# Reading a nanobody interface on a bacterial DUF4123 protein

The surface this nanobody covers is a largely hydrophobic patch of helices and loops, with charged side chains alongside. It belongs to the target, a bacterial DUF4123 domain-containing protein.

Target sequence: MLFPMPLERMLDAQGRPYFLWDNDLTLEQFLERLRDPDPVVRGYCTAKLLRQARPDDALQFVTFAEIDALWPFIDRHLGREREFWTWLLARWRSLRRVAG

Starting nanobody: DVQLVESGGGLVQPGGSLRLSCAASGRSISGYNMGWFRQAPGKEREFVVAINTFGRTWDAVSLEGRFTISRDNAKNTVYLQINSLRPEDTAVYYCASARSSGFFDDFSTDDFDYWGQGTLVTVSS

Co-folded model of the target and the binder:
Amino acid sequence: MLFPMPLERMLDAQGRPYFLWDNDLTLEQFLERLRDPDPVVRGYCTAKLLRQARPDDALQFVTFAEIDALWPFIDRHLGREREFWTWLLARWRSLRRVAG
Amino acid sequence: DVQLVESGGGLVQPGGSLRLSCAASGRSISGYNMGWFRQAPGKEREFVVAINTFGRTWDAVSLEGRFTISRDNAKNTVYLQINSLRPEDTAVYYCASARSSGFFDDFSTDDFDYWGQGTLVTVSS
């Protein structure tokens, strides 16, 4: 079960999410980048989300299927969080094989 | 109980646009993930678009970005904007809701708890 913080606690007065402290993006602009047709843009933004947000919060914005599909564009940007997300994605893949 | 009522369906020309509405009653949708599905004759109900309580949206890739979901929590209403309509978009369109405590993973009908009766969209030649 996931325990994300409420949305209002994620955002500052200008609507910028706490996990994007190093740029000027608002939530709306970030959501647009998550839908960008260029997988390099989606992958970079997804990687920043996975690296800088609490996992429970991050999973409100991307699905495991999206992470899996974008992995070649994500993994080089994860830094110290790569081991955690690699492990979690592998666990999701295992559960998906059992379900289907 | 959440009751969902779709409206705005009808007969439209190919290339046209249509906006469907989904009015919710009984409970506020602010705590619910919302989605649109459709079912063409002889086919299974298929995912179209979804929006969660955080405002993140997803759409079926096969629909090429022609379908956009939005929500207005103050009006307790969800919308589906359909652009560049094609004959293959002819279907009954269903609004659906799920409690926000989960997250979207595969956008199947099993992810949604409450459903409307549907509204028919017919795209003619």

All structures and binding outcomes here are computed, and none is measured. Numbering runs sequentially along each chain, without an antibody scheme.

The binder's CDR2 loop meets target residues including Leu7, Met10, Leu31, Arg35, Gln60, Phe61 and Glu66, while CDR3 reaches Leu2, Thr63, Phe64 and Trp92. Each trial alters the incumbent, the best design so far, and its replacements carry forward only if it takes that title.

## Trial 1

What does p.Phe54Tyr/p.Asp59Val do in CDR2?

Result: predicted affinity is lower. Tyr54 gains a hydrogen bond to the target's Met5 backbone and keeps most of the ring's hydrophobic contacts, though not Pro4. Uncharged Val59 cannot keep the salt bridge to target Arg35, a loss that may outweigh the new bond.

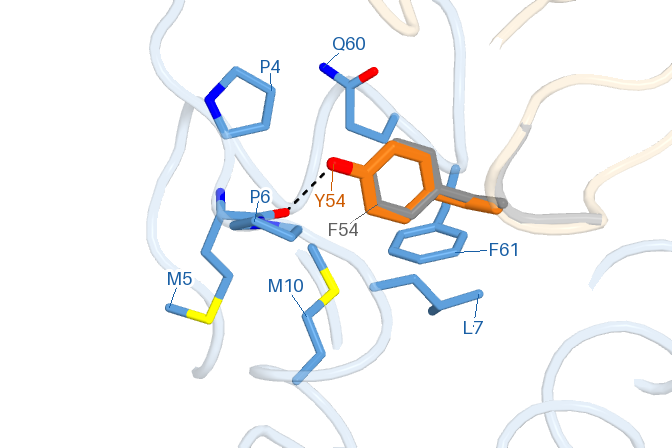
Position 54 in p.Phe54Tyr beside target Met5, Leu7 and Phe61, with the old side chain gray, the new one orange and target residues blue. Dashes in these pictures mark polar contacts in a single prediction; some don't hold up in repeat predictions, and the text doesn't count them.

## Trial 2

How does p.Arg56Lys/p.Asp59Glu/p.Asp105Leu fare across both loops?

Result: the variant is far less likely to bind, by the model, and has no reliable pose. The incumbent's Arg56 lies against target Leu31, Leu34 and Phe61, hydrogen-bonds to the Phe61 backbone and pairs with Glu66. Lysine keeps the charge but may not manage all this; the other replacements could also be responsible.

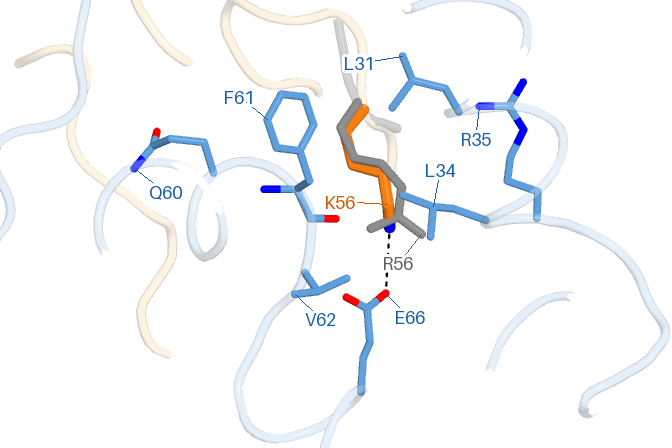
The p.Arg56Lys replacement near target Leu31, Phe61 and Glu66.

## Trial 3

What follows from p.Gly102Leu/p.Phe103Gly/p.Asp105Leu in CDR3?

Result: this is expected to hurt greatly, and the model cannot place the binder confidently. Gone are the Phe103 ring, which rests against target Leu2 and Phe64, and the Asp105 carboxylate, which hydrogen-bonds to target Trp92. Moving a glycine may also reshape the loop.

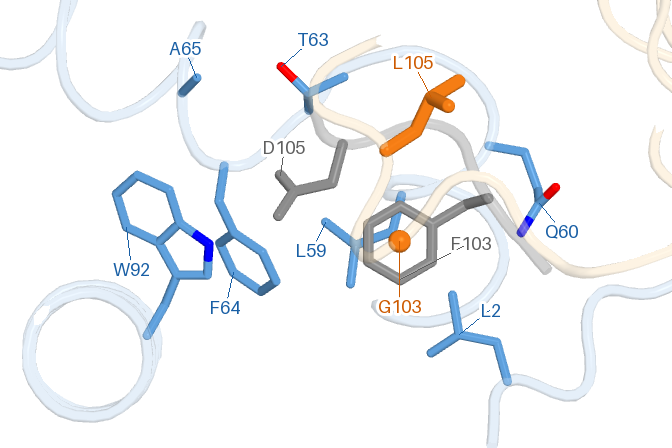
The p.Phe103Gly/p.Asp105Leu replacements, overlaid on the incumbent's pose, near target Leu2, Phe64 and Trp92.

## Trial 4

Does p.Arg56Trp/p.Phe107Tyr help or hurt?

Result: predicted affinity is much lower, with no dependable pose. Tryptophan offers hydrophobic surface but cannot form a salt bridge with target Glu66. Tyr107 adds a hydroxyl to the CDR3 ring that meets target Thr63, and its effect cannot be separated.

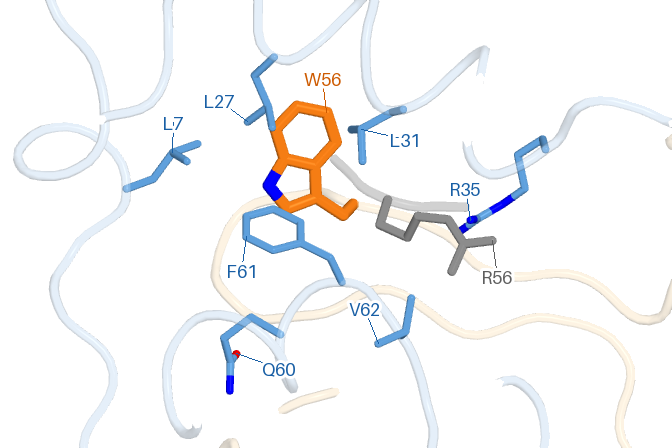
The p.Arg56Trp replacement near target Leu31, Arg35 and Phe61.

## Trial 5

What happens in CDR3 with p.Phe104Asn/p.Asp105Pro?

Result: by the model, binding is far less likely and the pose uncertain. Phe104 only grazes target Thr63, but might support its own loop. Proline restricts the backbone and lacks the side-chain acceptor that Asp105 offers target Trp92.

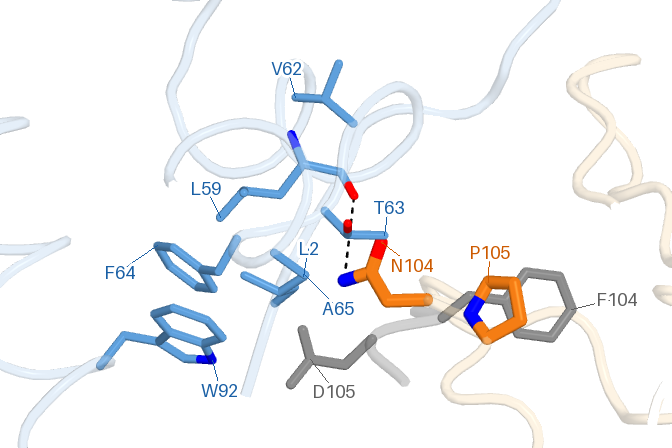
The p.Phe104Asn/p.Asp105Pro replacements near target Thr63 and Trp92.

## Trial 6

What does p.Asn52Gln/p.Phe104Tyr bring?

Result: the modelled interaction gets much weaker, and no convincing pose emerges. Asn52 in CDR2 hydrogen-bonds to the target's Gln60 backbone. Glutamine carries the same amide one carbon farther out and may overshoot, although Tyr104 could share the blame.

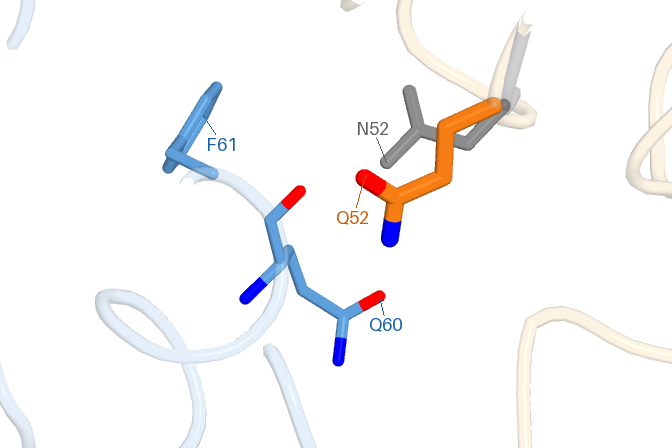
The p.Asn52Gln replacement, overlaid on the incumbent's pose, near target Gln60 and Phe61.

## Trial 7

How does CDR3 respond to p.Asp105Leu/p.Thr109Glu?

Result: the pair is expected to hurt badly and leaves the pose unresolved. Thr109 has no lasting target contact, so suspicion falls on Leu105, which cannot accept the hydrogen bond from target Trp92. The added charge at 109 remains another possible cause.

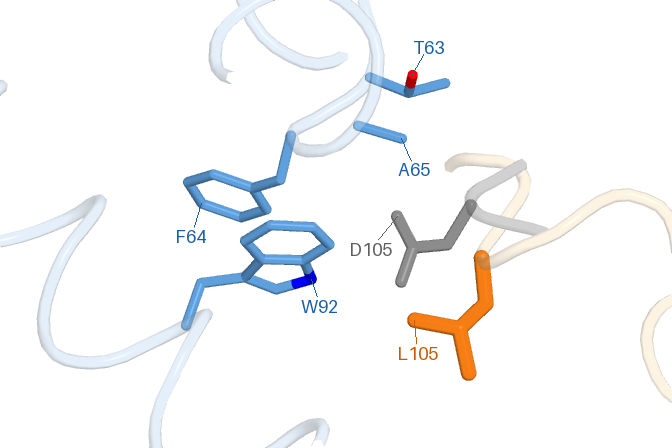
The p.Asp105Leu replacement near target Phe64 and Trp92.

## Trial 8

Where does p.Phe54Leu/p.Ser101Thr/p.Gly102Glu lead?

Result: predicted affinity is far lower, without a trustworthy pose. Leucine may fill the space among target Pro4, Leu7, Met10, Gln60 and Phe61 less well than a ring. In CDR3, Ser101 and Gly102 merely brush target Leu2 and Gln60, but larger residues could crowd them.

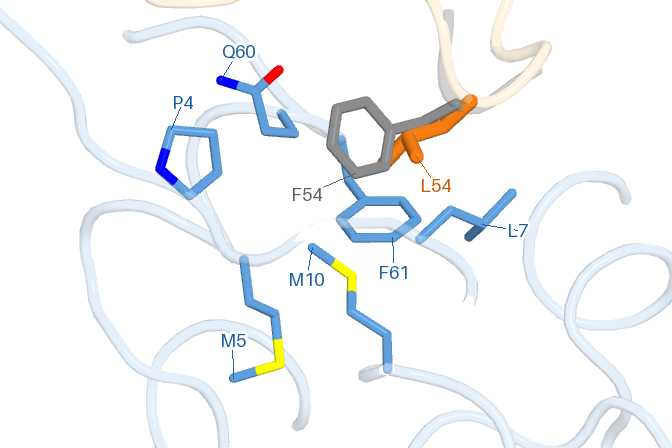
The p.Phe54Leu replacement near target Leu7, Met10 and Phe61.

## Trial 9

What comes of p.Phe54Tyr/p.Gly55Arg/p.Phe103Tyr?

Result: the modelled interaction gets stronger, and this variant becomes the incumbent. Tyr54 keeps the ring's contacts and hydrogen-bonds to the target's Met5 backbone. Arg55 lies against target Leu7, where glycine only skimmed Leu31. Tyr103 adds contact with target Leu59 and Thr63, plus a hydrogen bond to the Phe64 backbone.

Any of these could contribute. The return of Tyr54 also suggests that Val59 was the liability in trial 1.

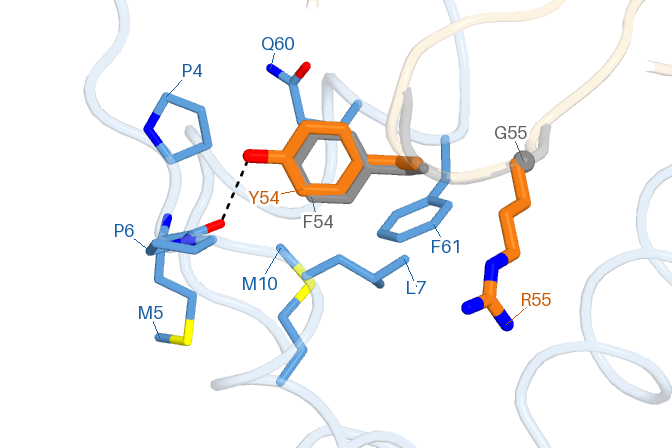
The p.Phe54Tyr/p.Gly55Arg replacements near target Met5, Leu7 and Met10.

## Trial 10

What does p.Arg55Lys/p.Arg56Tyr do to CDR2?

Result: the model makes binding much less likely. Lys55 leaves target Leu7. Tyr56 retains Leu31 and Phe61 and hydrogen-bonds to Arg35, but gives up Leu34, the Phe61 backbone bond and the Glu66 salt bridge. The binder shifts, trading contacts elsewhere, which suggests that Arg56 helps set its position.

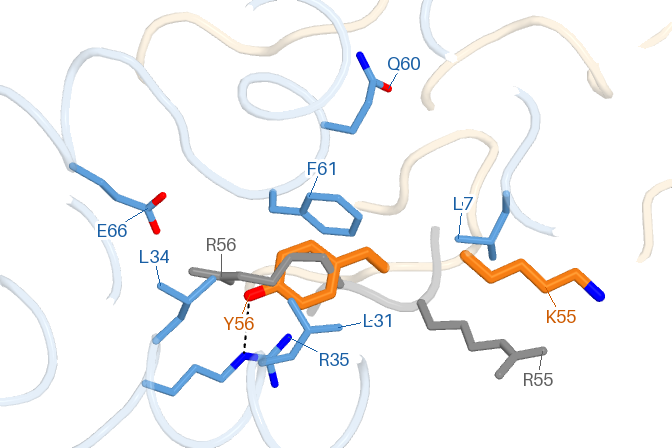
The p.Arg55Lys/p.Arg56Tyr replacements near target Leu7, Arg35 and Glu66.

## Trial 11

How does p.Arg55Phe/p.Tyr103Val compare?

Result: predicted affinity is higher, giving a new incumbent. Phe55 takes over the contact with target Leu7, plausibly a better partner for a nonpolar ring than for arginine. Val103 keeps only target Leu2, and Tyr54 loses Pro4. Contacts alone do not explain the gain, and neither replacement is tested separately.

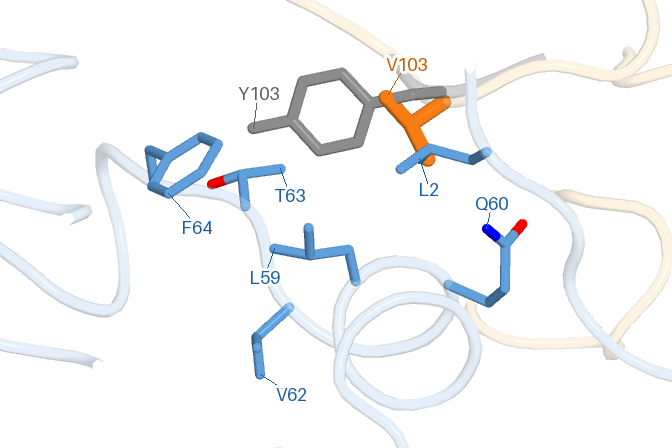
The p.Tyr103Val replacement near target Leu2, Thr63 and Phe64.

## Trial 12

What is the effect of p.Thr57Glu/p.Phe107Leu?

Result: it is expected to hurt considerably. The Thr57 backbone hydrogen-bonds to target Arg35, whereas Glu57 hardly reaches it despite the opposite charges. Leu107 only grazes target Thr63, and Phe55 loses Leu7. New backbone bonds from binder Asp105 to target Phe64 and Ala65 apparently do not compensate.

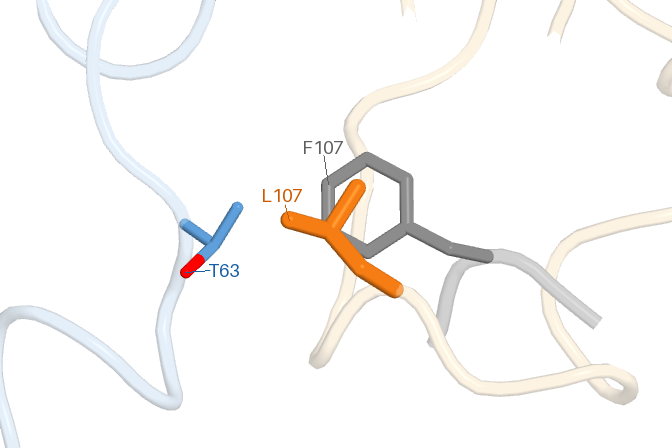
The p.Phe107Leu replacement beside target Thr63.

## Trial 13

What happens in CDR2 with p.Asn52His/p.Tyr54Arg?

Result: the modelled interaction gets far weaker, and the placement is unreliable. Bulkier histidine may not reproduce the bond from Asn52 to the target's Gln60 backbone, while Arg54 brings charge to a mostly nonpolar patch.

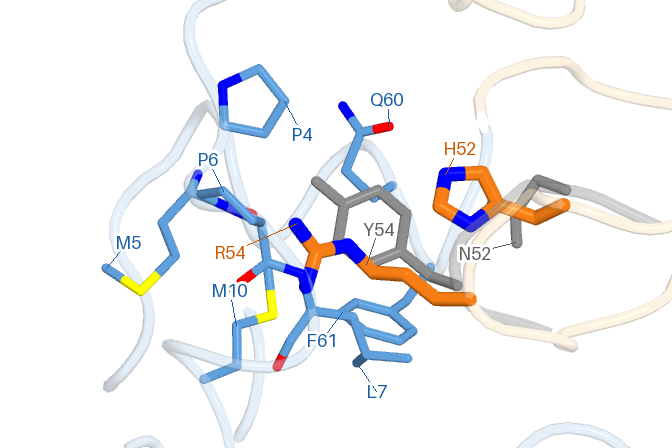
The p.Asn52His/p.Tyr54Arg replacements, overlaid on the incumbent's pose, near target Leu7, Gln60 and Phe61.

## Trial 14

Is p.Tyr54Val/p.Asp59Thr a gain or a loss?

Result: this variant is less likely to bind, by the model. Val54 still touches target Leu7, Gln60 and Phe61, but loses Met10 and the Met5 hydrogen bond. Thr59 forfeits the salt bridge to target Arg35. Either loss could matter, as could the contacts that rearrange elsewhere.

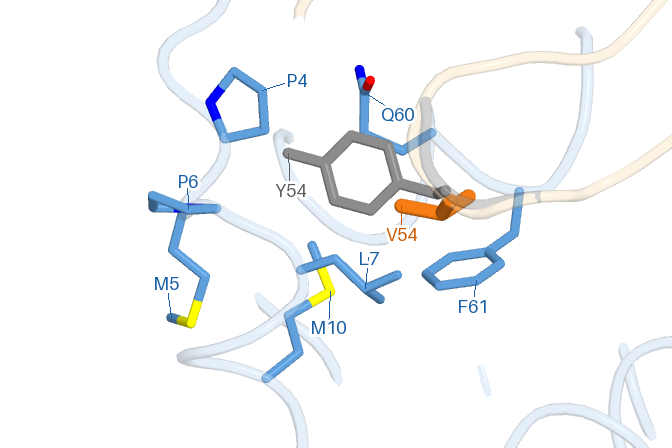
The p.Tyr54Val replacement near target Met5, Leu7 and Met10.

## Trial 15

How does p.Asn52Arg/p.Phe107Leu turn out?

Result: predicted affinity is much lower, and the model finds no secure pose. Arginine may be too long for the spot where Asn52 meets the target's Gln60 backbone, and Leu107 again removes the ring beside target Thr63.

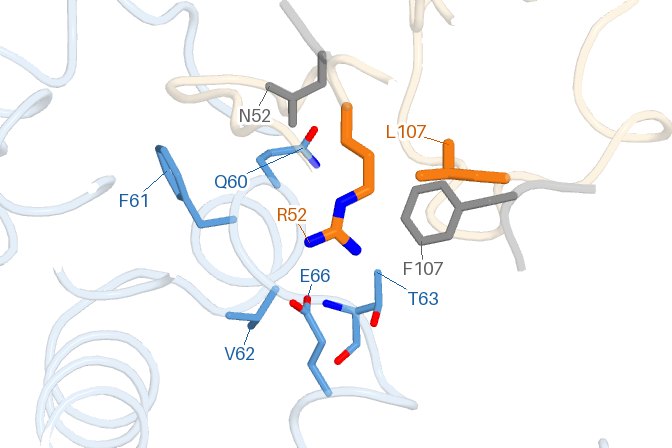
The p.Asn52Arg/p.Phe107Leu replacements, overlaid on the incumbent's pose, near target Gln60 and Thr63.

## Trial 16

What does p.Tyr54Arg/p.Phe55Tyr/p.Phe104Leu change?

Result: the modelled interaction gets much weaker. Arg54 keeps the hydrogen bond to target Met5 but loses Met10. Tyr55 still meets target Leu7, and Leu104 stays marginal to Thr63. Such modest differences do not explain so large a drop, though placing a charge among nonpolar residues may be costly.

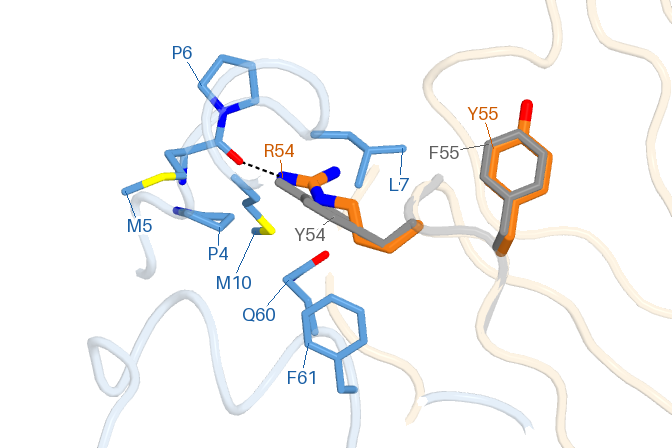
The p.Tyr54Arg/p.Phe55Tyr replacements near target Met5, Leu7 and Met10.

## Trial 17

What follows from p.Asn52Thr/p.Tyr54Met in CDR2?

Result: the pair is expected to hurt severely, with no credible pose. Threonine may fall short of the target's Gln60 backbone. Methionine is hydrophobic, but lacks both the flat ring and the hydroxyl that tyrosine presents near target Met5.

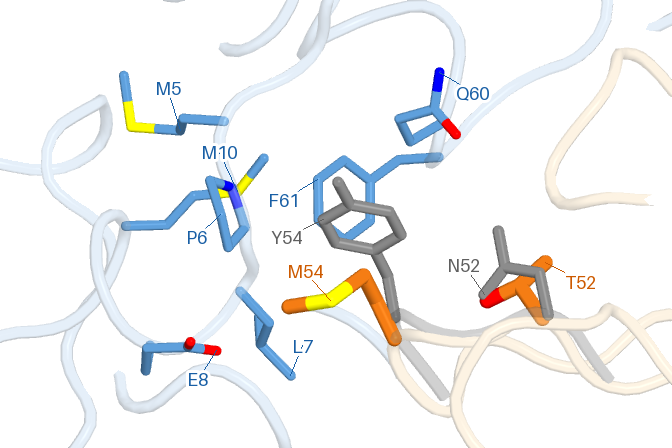
The p.Asn52Thr/p.Tyr54Met replacements, overlaid on the incumbent's pose, near target Met5, Met10 and Gln60.

## What this target wants

The best design comes from trial 11 and carries p.Phe54Tyr/p.Gly55Phe/p.Phe103Val relative to the start. Its predicted affinity is much higher than the starting nanobody's, and its interface is modelled confidently.

Final sequence: DVQLVESGGGLVQPGGSLRLSCAASGRSISGYNMGWFRQAPGKEREFVVAINTYFRTWDAVSLEGRFTISRDNAKNTVYLQINSLRPEDTAVYYCASARSSGVFDDFSTDDFDYWGQGTLVTVSS

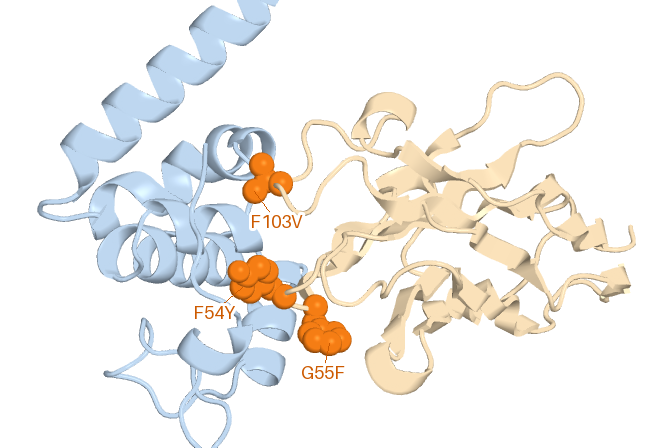
The whole final complex, with the target pale blue, the binder pale orange and side chains that differ from the start as orange spheres.

The predictions favor an interface carried mainly by CDR2. Its nonpolar side calls for an aromatic ring at 54, with tyrosine also bonding to the target's Met5 backbone, and phenylalanine at 55 against target Leu7. Its polar side calls for compact Asn52 at the target's Gln60 backbone, Arg56 spanning target Leu31, Leu34, Phe61 and Glu66, and Thr57 and Asp59 facing target Arg35. Trp58, never varied, meets target Thr63 and Glu66.

In CDR3, valine at 103 suffices against target Leu2, with Phe107 beside target Thr63. Asp105 seems worth keeping too, although its bond to Trp92 is not a steady feature of the final model.

The predictions argue against replacing Asn52, Arg56, Asp59 or Phe107, even with similar residues, and against removing the ring at 54. Every trial combines replacements, so these preferences are inferred from recurring patterns.